# Mutations in a minibinder against an aromatic-ring-hydroxylating dioxygenase β subunit

The surface that the binder covers on its target, the β subunit of an aromatic-ring-hydroxylating dioxygenase from Pseudomonadota, has three parts. A largely nonpolar loop runs into a short strand, neighbouring helices present both charged and nonpolar side chains, and a loop near the C terminus mixes polar and aliphatic residues.

Target sequence: MERLLLQLQVDQLNAAYAAALDQARFVDWPDFFVEDGRYKVQARENFDRGLPLGLMALESRGMMKDRVYGVTQTIFHGPYYMRHIISSARIVSQQGEEICAESNYAVFRTKPGGVSEVYNVGRYIDEIIKKGDSLKFRNRLCVYDSEMVLNSLIYPI

The binder has 77 residues in three helices, and meets this surface mainly through helices 1 and 3.

Starting design: MTLEEIVKEVQRMMDETIKKAARKKSPEKAKIFKDFAQKAMEFYKENLNSIPPEDRRALEKYFQAVASDFEALAEAL

Computed backbone of the complex, before any changes:
């Protein structure tokens, strides 16, 4: 029963995350993380080999806010739609207030008048912390399957 | 430089580039992003020999991805 509640809470965290990004509410994105939270985007091959090579490595909520400023001032001028599809989370472990979970993700991008195309596909590997009545990410690692980058991954995944 | 140090420096260079581009009009932004893609490949070449041989292919692919990311930004403008 507690495990089912936790499952729903993690899935709702991911749903809220996807909604914020898909609605271009990038200023809300850092608040999904704790203050010393981490966000990393890494190719699958490098993850499997244990290499630190990541296209994006943000090591605090403050760094995430700085990135959001750069994104919104630099590239938020072309009209397009993003759509996150996130699987139900697989809860790997729970130890007190710390939850480890994994989810599959697929993010699509659509230009008005165009067809939807794959932006990025992979999995989230998450450390989640219960903070009062809410869950926040301590660490979100996005492991994407493609070695090639055809679209900029500067937008939060 | 270690792989960890290389990644941190690349992230710093990216952030600096994005901030620089934010103050420019679209043709200048595109040039700044394309110039960064070239700088990233130069930085790769400068540090390749300091990396163990077994990791050099992974480093090459990583910098190709970094460059492609910023070339895609330039094309989107």

All structures and binding outcomes described here come from computation, not from measurement. Each mutant is built from, and compared with, the working design, meaning the best design up to that point.

## K25->L

Variant K25->L has a far lower predicted affinity than the starting design. Binder K25 lies in a loop and makes no steady target contact, yet the mutant cannot be placed confidently on the target. The contacts do not explain this loss.

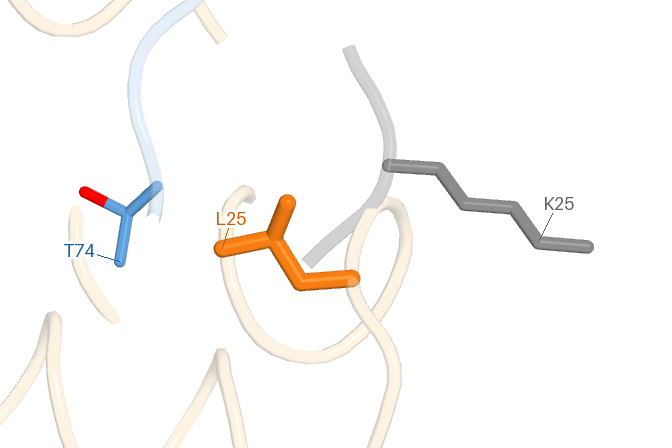
K25->L near target T74, with the old side chain gray, the new one orange and target residues blue. In every panel, a dashed line is a polar contact in that particular model; the description keeps to bonds found in a majority of the models.

## N47->E/D69->F

Predicted binding strength for N47->E/D69->F is lower than for the working design. Binder position 47, in helix 2, has no steady target contact before or after. In helix 3, D69 hydrogen-bonds to target S152 and the L153 backbone, whereas phenylalanine rests against target I154. Binder Q11 and Y62 also lose hydrogen bonds. This mutant alone cannot separate the two mutations.

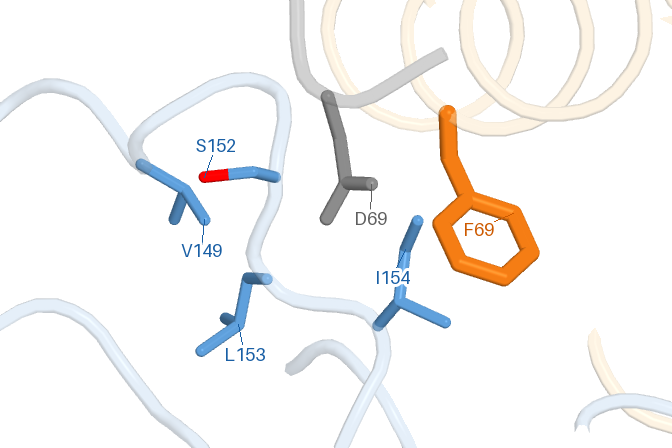
D69->F beside target V149, S152, L153 and I154.

## D69->F

The bottom line on D69->F alone is poorer predicted binding. The ring lies against target L153 and I154 but cannot form the aspartate's hydrogen bonds, suggesting that this loop prefers a polar partner here. The mutation is unfavorable even without N47->E.

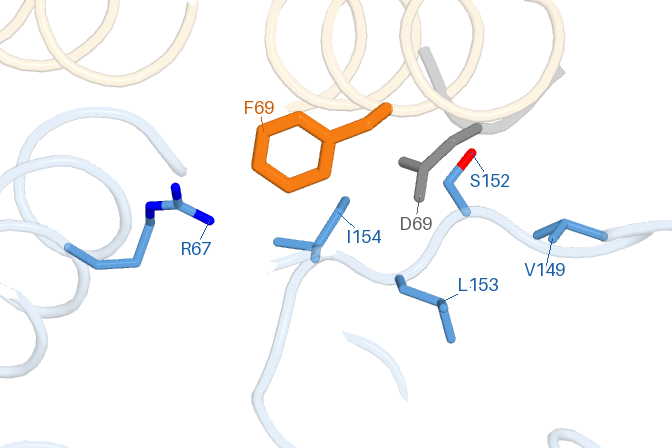
D69->F with target R67, V149, S152, L153 and I154.

## Q11->F/D55->S

Variant Q11->F/D55->S has a far lower predicted affinity than the working design. Binder Q11, in helix 1, hydrogen-bonds to the backbone of target G54, L55 and A57, while binder D55, in helix 3, forms a salt bridge with target R49. The mutant has no reliable binding orientation. The rigid ring, the missing charge or both could be responsible.

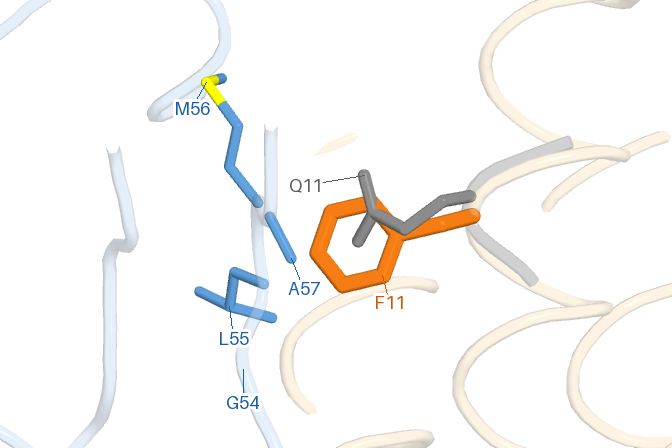
Q11->F laid onto the earlier design's pose, beside target G54, L55, M56 and A57.

## Y62->H/D69->L

Modelled binding for Y62->H/D69->L is weaker than for the working design. Binder Y62, in helix 3, covers target L53, G54 and L55 and hydrogen-bonds to the G54 backbone. Histidine offers a smaller ring, and leucine removes the polar group at binder position 69. The resulting complex is uncertain, and neither mutation can be singled out.

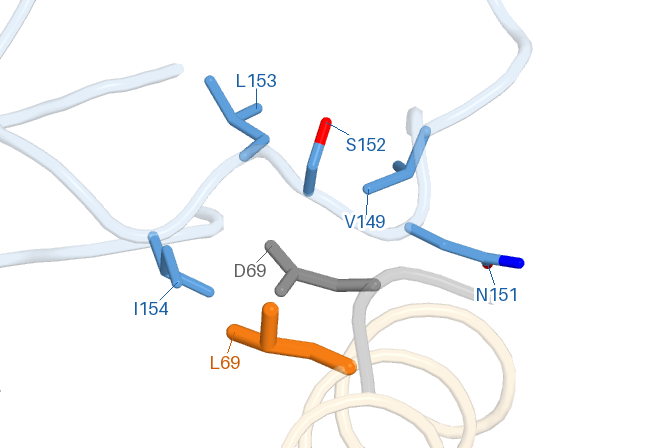
D69->L beside target V149, N151, S152, L153 and I154.

## V7->I

For V7->I, the result is much poorer predicted binding. Binder V7, in helix 1, sits against target L53. Isoleucine adds only a methylene group, yet no dependable bound arrangement emerges, which may mean that this site has little room to spare.

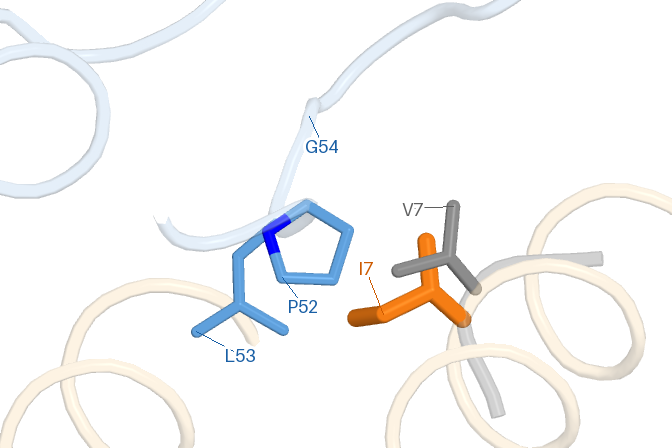
V7->I laid onto the earlier design's pose, near target P52, L53 and G54.

## Y62->Q

Variant Y62->Q has a lower computed affinity than the working design. Glutamine still touches target L55 but gives up the tyrosine's contacts with target L53 and G54, including the backbone hydrogen bond. Binder L3 and L59 now reach target L53, apparently without making up for the broad aromatic ring. The starting sequence remains the working design.

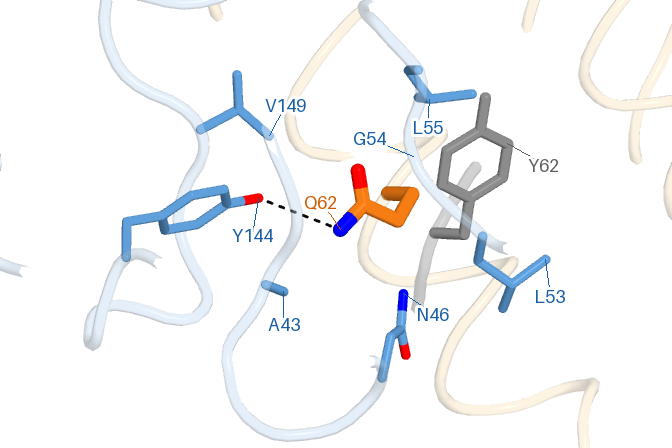
Y62->Q among target residues including L53, G54 and L55.

## K8->R/Q11->M

Predicted binding strength for K8->R/Q11->M is far higher than for the working design. In helix 1, K8 only grazes target E59, whereas arginine forms a salt bridge with it. Methionine gives up the glutamine's hydrogen bonds to the target backbone and lies against target M56 and A57. Binder L3 also gains contact with target L53.

Those hydrogen bonds are therefore dispensable in this combination, and a flexible nonpolar chain plausibly suits the strand, although neither mutation is tested alone. Both are carried forward.

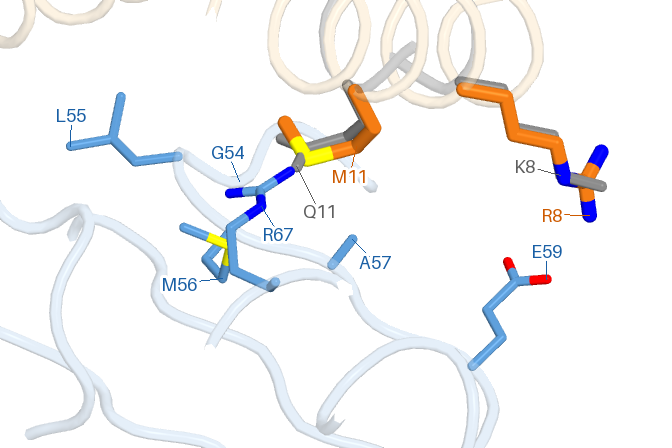
K8->R/Q11->M with target residues including M56, A57 and E59.

## K61->R

The bottom line on K61->R is poorer predicted binding than for the new working design. Binder K61, in helix 3, forms salt bridges with target E45 and E147, but arginine retains only E45. As the charge is unchanged, lysine's shape probably fits better between these carboxylates.

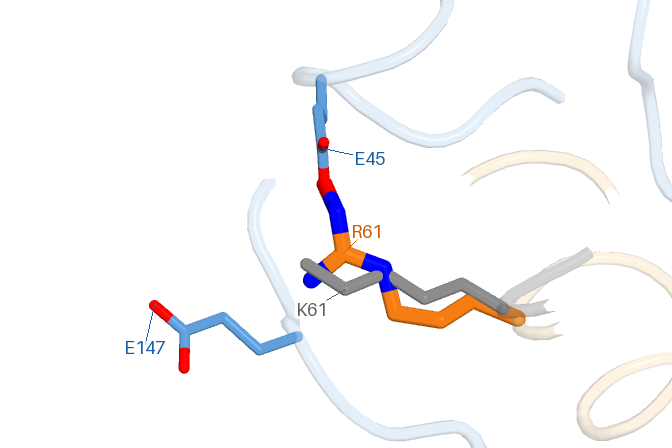
K61->R with target E45 and E147.

## D69->F on the K8->R/Q11->M background

Variant D69->F here has a far lower predicted affinity than the working design. The ring contacts target L150, L153 and I154, again at the expense of the hydrogen bonds to that loop. Binder L73 also loses its contact with target I154, so the added nonpolar surface may partly displace existing packing.

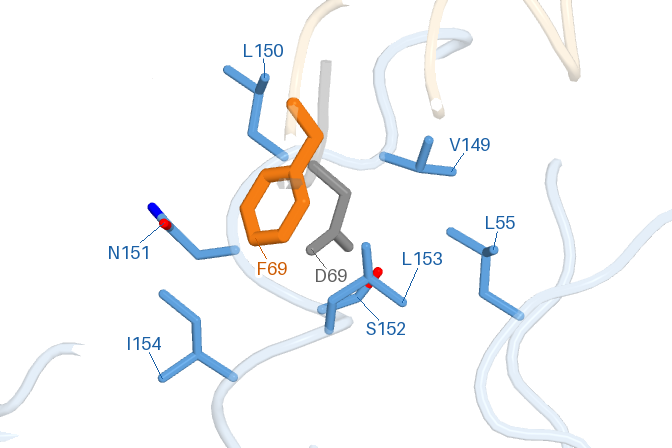
D69->F with target residues including L150, S152, L153 and I154.

## E4->L

Binding of the E4->L variant is expected to be far weaker than that of the working design. Binder E4, early in helix 1, leans on target P52. Leucine might seem a natural partner for proline, but the mutant cannot be positioned with confidence, and the original contact does not explain why.

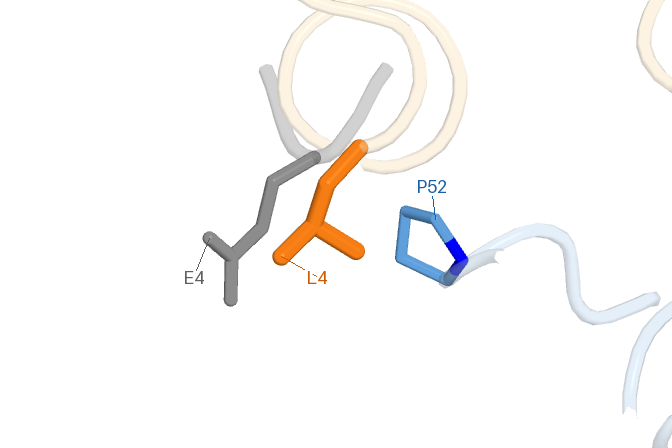
E4->L laid onto the earlier design's pose, beside target P52.

## N47->E

For N47->E alone, the result is improved predicted binding. Neither side chain at this helix 2 position makes steady contact with the target, and binder I18 loses its packing against target T74. The contacts thus leave the gain unexplained, though an effect on helix stability or overall charge is conceivable. N47->E joins the working design.

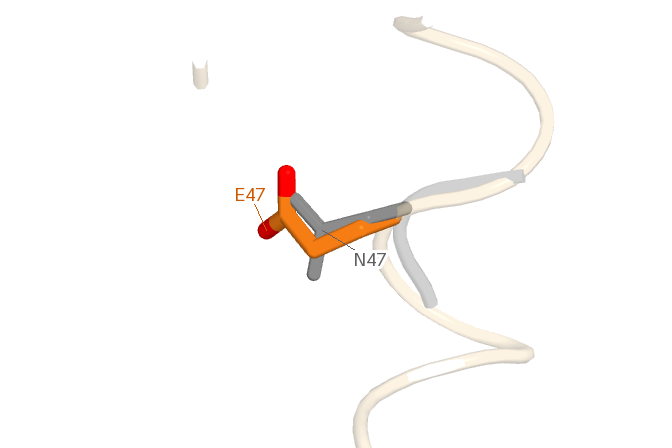
N47->E, with no target residue close enough to be drawn.

## E4->N

Variant E4->N has a lower predicted affinity than the updated working design. Asparagine keeps the contact with target P52, but binder L3 leaves target L53, and binder I18 and S68 lose hydrogen bonds to target T74 and V149, respectively. Taken with the leucine mutant, this suggests that glutamate contributes something beyond touching the proline, perhaps through its charge.

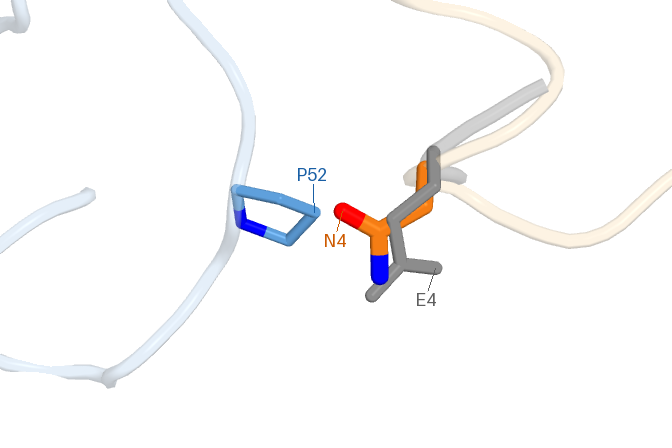
E4->N beside target P52.

## D69->Y

Computed binding strength for D69->Y is far lower than for the working design. Tyrosine rests against target L153 and I154, and its hydroxyl does not restore the aspartate's hydrogen bonds. Binder I18 also loses contact with target I154. Every replacement at position 69 is consistent with a preference for a short polar side chain.

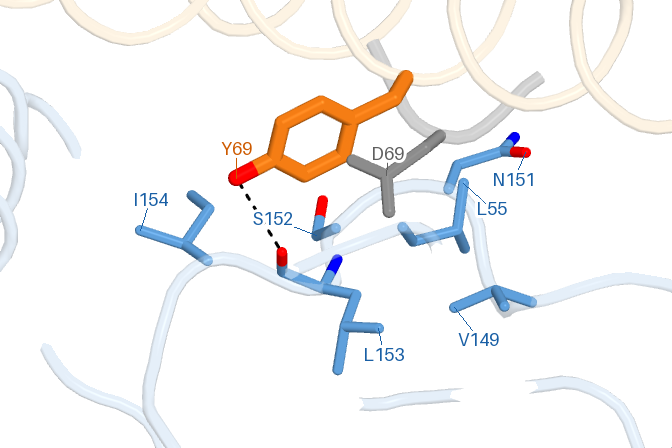
D69->Y with target residues including S152, L153 and I154.

## L59->V/L73->W

The bottom line on L59->V/L73->W is much poorer predicted binding. Both positions lie in helix 3. Valine makes firmer contact with target L53, while tryptophan keeps target I75 and I154 and exchanges S152 for N151 and L153. In helix 1, however, binder L3, M11 and I18 lose contact with target L53, A57 and I154, respectively. The bulky indole may shift the binder, but its effect is not isolated.

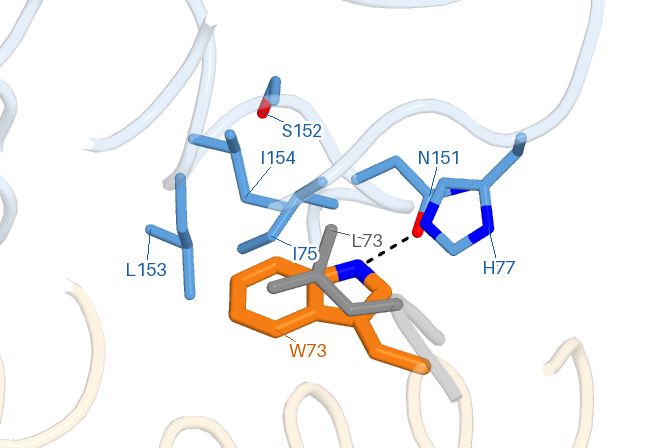
L73->W with target residues including I75, N151, L153 and I154.

## V7->A

Variant V7->A has a far lower modelled affinity than the working design. Alanine still reaches target L53, but binder L3 no longer does, and the salt bridge from binder R8 to target E59 disappears. Since larger and smaller side chains both fare badly, valine may set the spacing between helix 1 and the target.

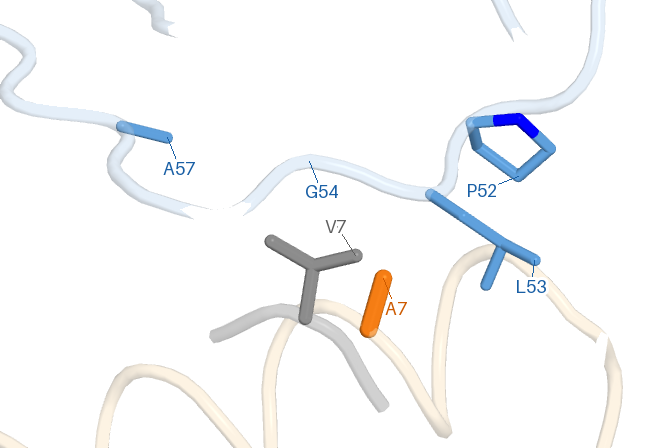
V7->A near target P52, L53, G54 and A57.

## A22->P

Predicted binding strength for A22->P is far lower than for the working design. Both residues at this binder loop position only brush target T74, but binder F33 loses its contact with that threonine, and binder L3 and S68 lose contacts farther away. Proline restricts the backbone and may alter how the adjoining helices sit.

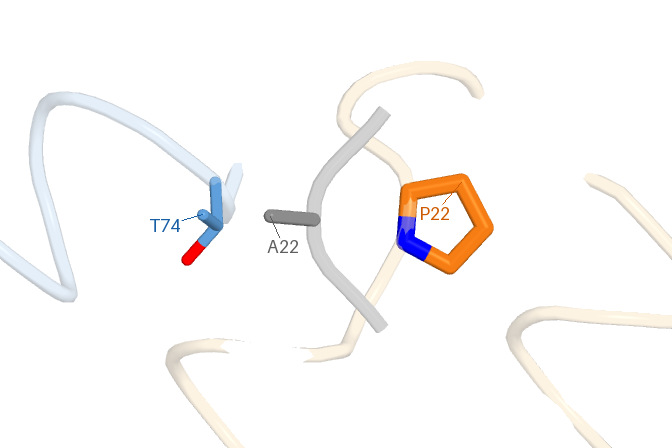
A22->P near target T74, with the old binder laid onto the new pose.

## E54->M

For E54->M, the result is much poorer predicted binding, with no trustworthy model of the complex. Binder E54, in helix 3, hydrogen-bonds to target R49 through its backbone, which methionine could in principle also do. That contact therefore does not explain the loss, though the removed negative charge may matter.

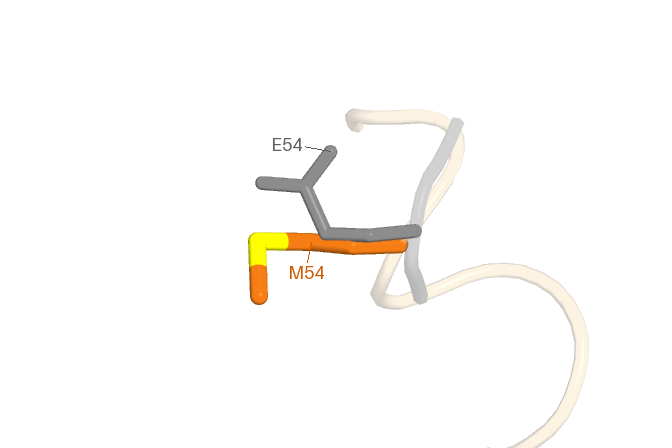
E54->M laid onto the earlier design's pose, with no target residue close enough to be drawn.

## D15->E

Variant D15->E has a lower predicted affinity than the working design. The salt bridge from this helix 1 position to target R67 survives, but nearby binder I18 loses its backbone hydrogen bond to target T74 and its contact with target I154. The longer side chain may preserve the charge pair at the cost of displacing the helix.

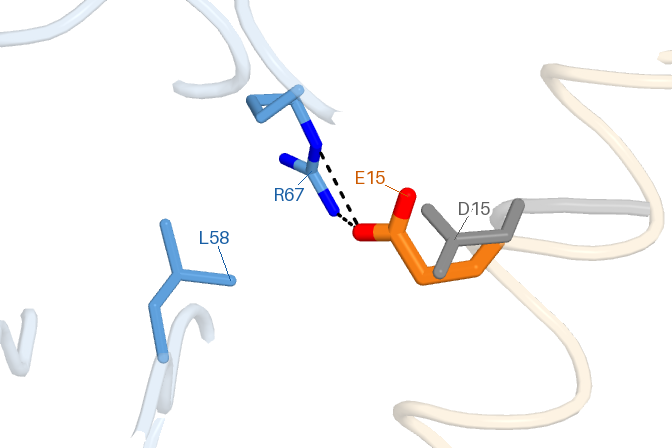
D15->E with target L58 and R67.

## The final design and the target's preferences

The best design overall is K8->R/Q11->M/N47->E. It is predicted to bind far better than the starting design, and its interface is modelled with confidence.

Final sequence: MTLEEIVREVMRMMDETIKKAARKKSPEKAKIFKDFAQKAMEFYKEELNSIPPEDRRALEKYFQAVASDFEALAEAL

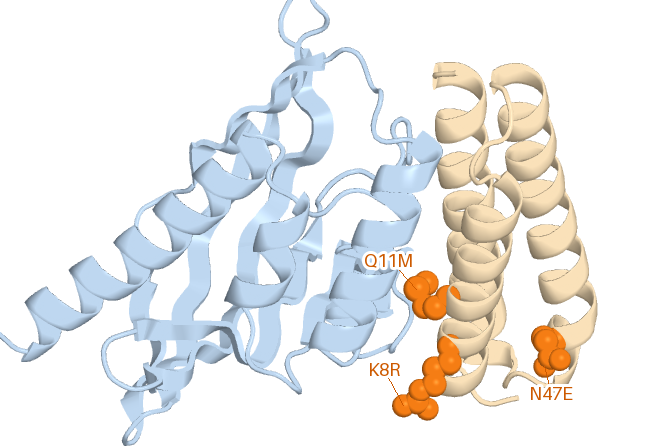
The final complex, with the target pale blue, the binder pale orange and the side chains that differ from the start as orange spheres.

The predictions favor closely fitted nonpolar side chains along the target's P52 to A57 segment. The binder supplies L3, a valine at position 7, M11 and M14, and a tyrosine at position 62 that both covers the surface and hydrogen-bonds to its backbone. Binder I18, F33, F70 and L73 form another nonpolar patch over target T74, I75 and I154.

Around these patches, the predictions favor complementary charges of suitable reach: binder R8, D15, D55 and K61 pair with target E59, R67, R49 and E45, respectively. The benefit of R8 and M11 is seen only for the pair. Binder position 69 is best served by aspartate, bonded to target S152 and L153, and glutamate is favored at binder positions 4, 47 and 54 for reasons the contacts leave open.

The changes to avoid in the binder are aromatic rings at position 69, resizing V7, removing the Y62 ring, proline at position 22, and nonpolar replacements for E4, K25 or E54. Even the charge-preserving mutations at D15 and K61 reduce predicted binding, so this surface appears to select for side-chain geometry as well as chemical class.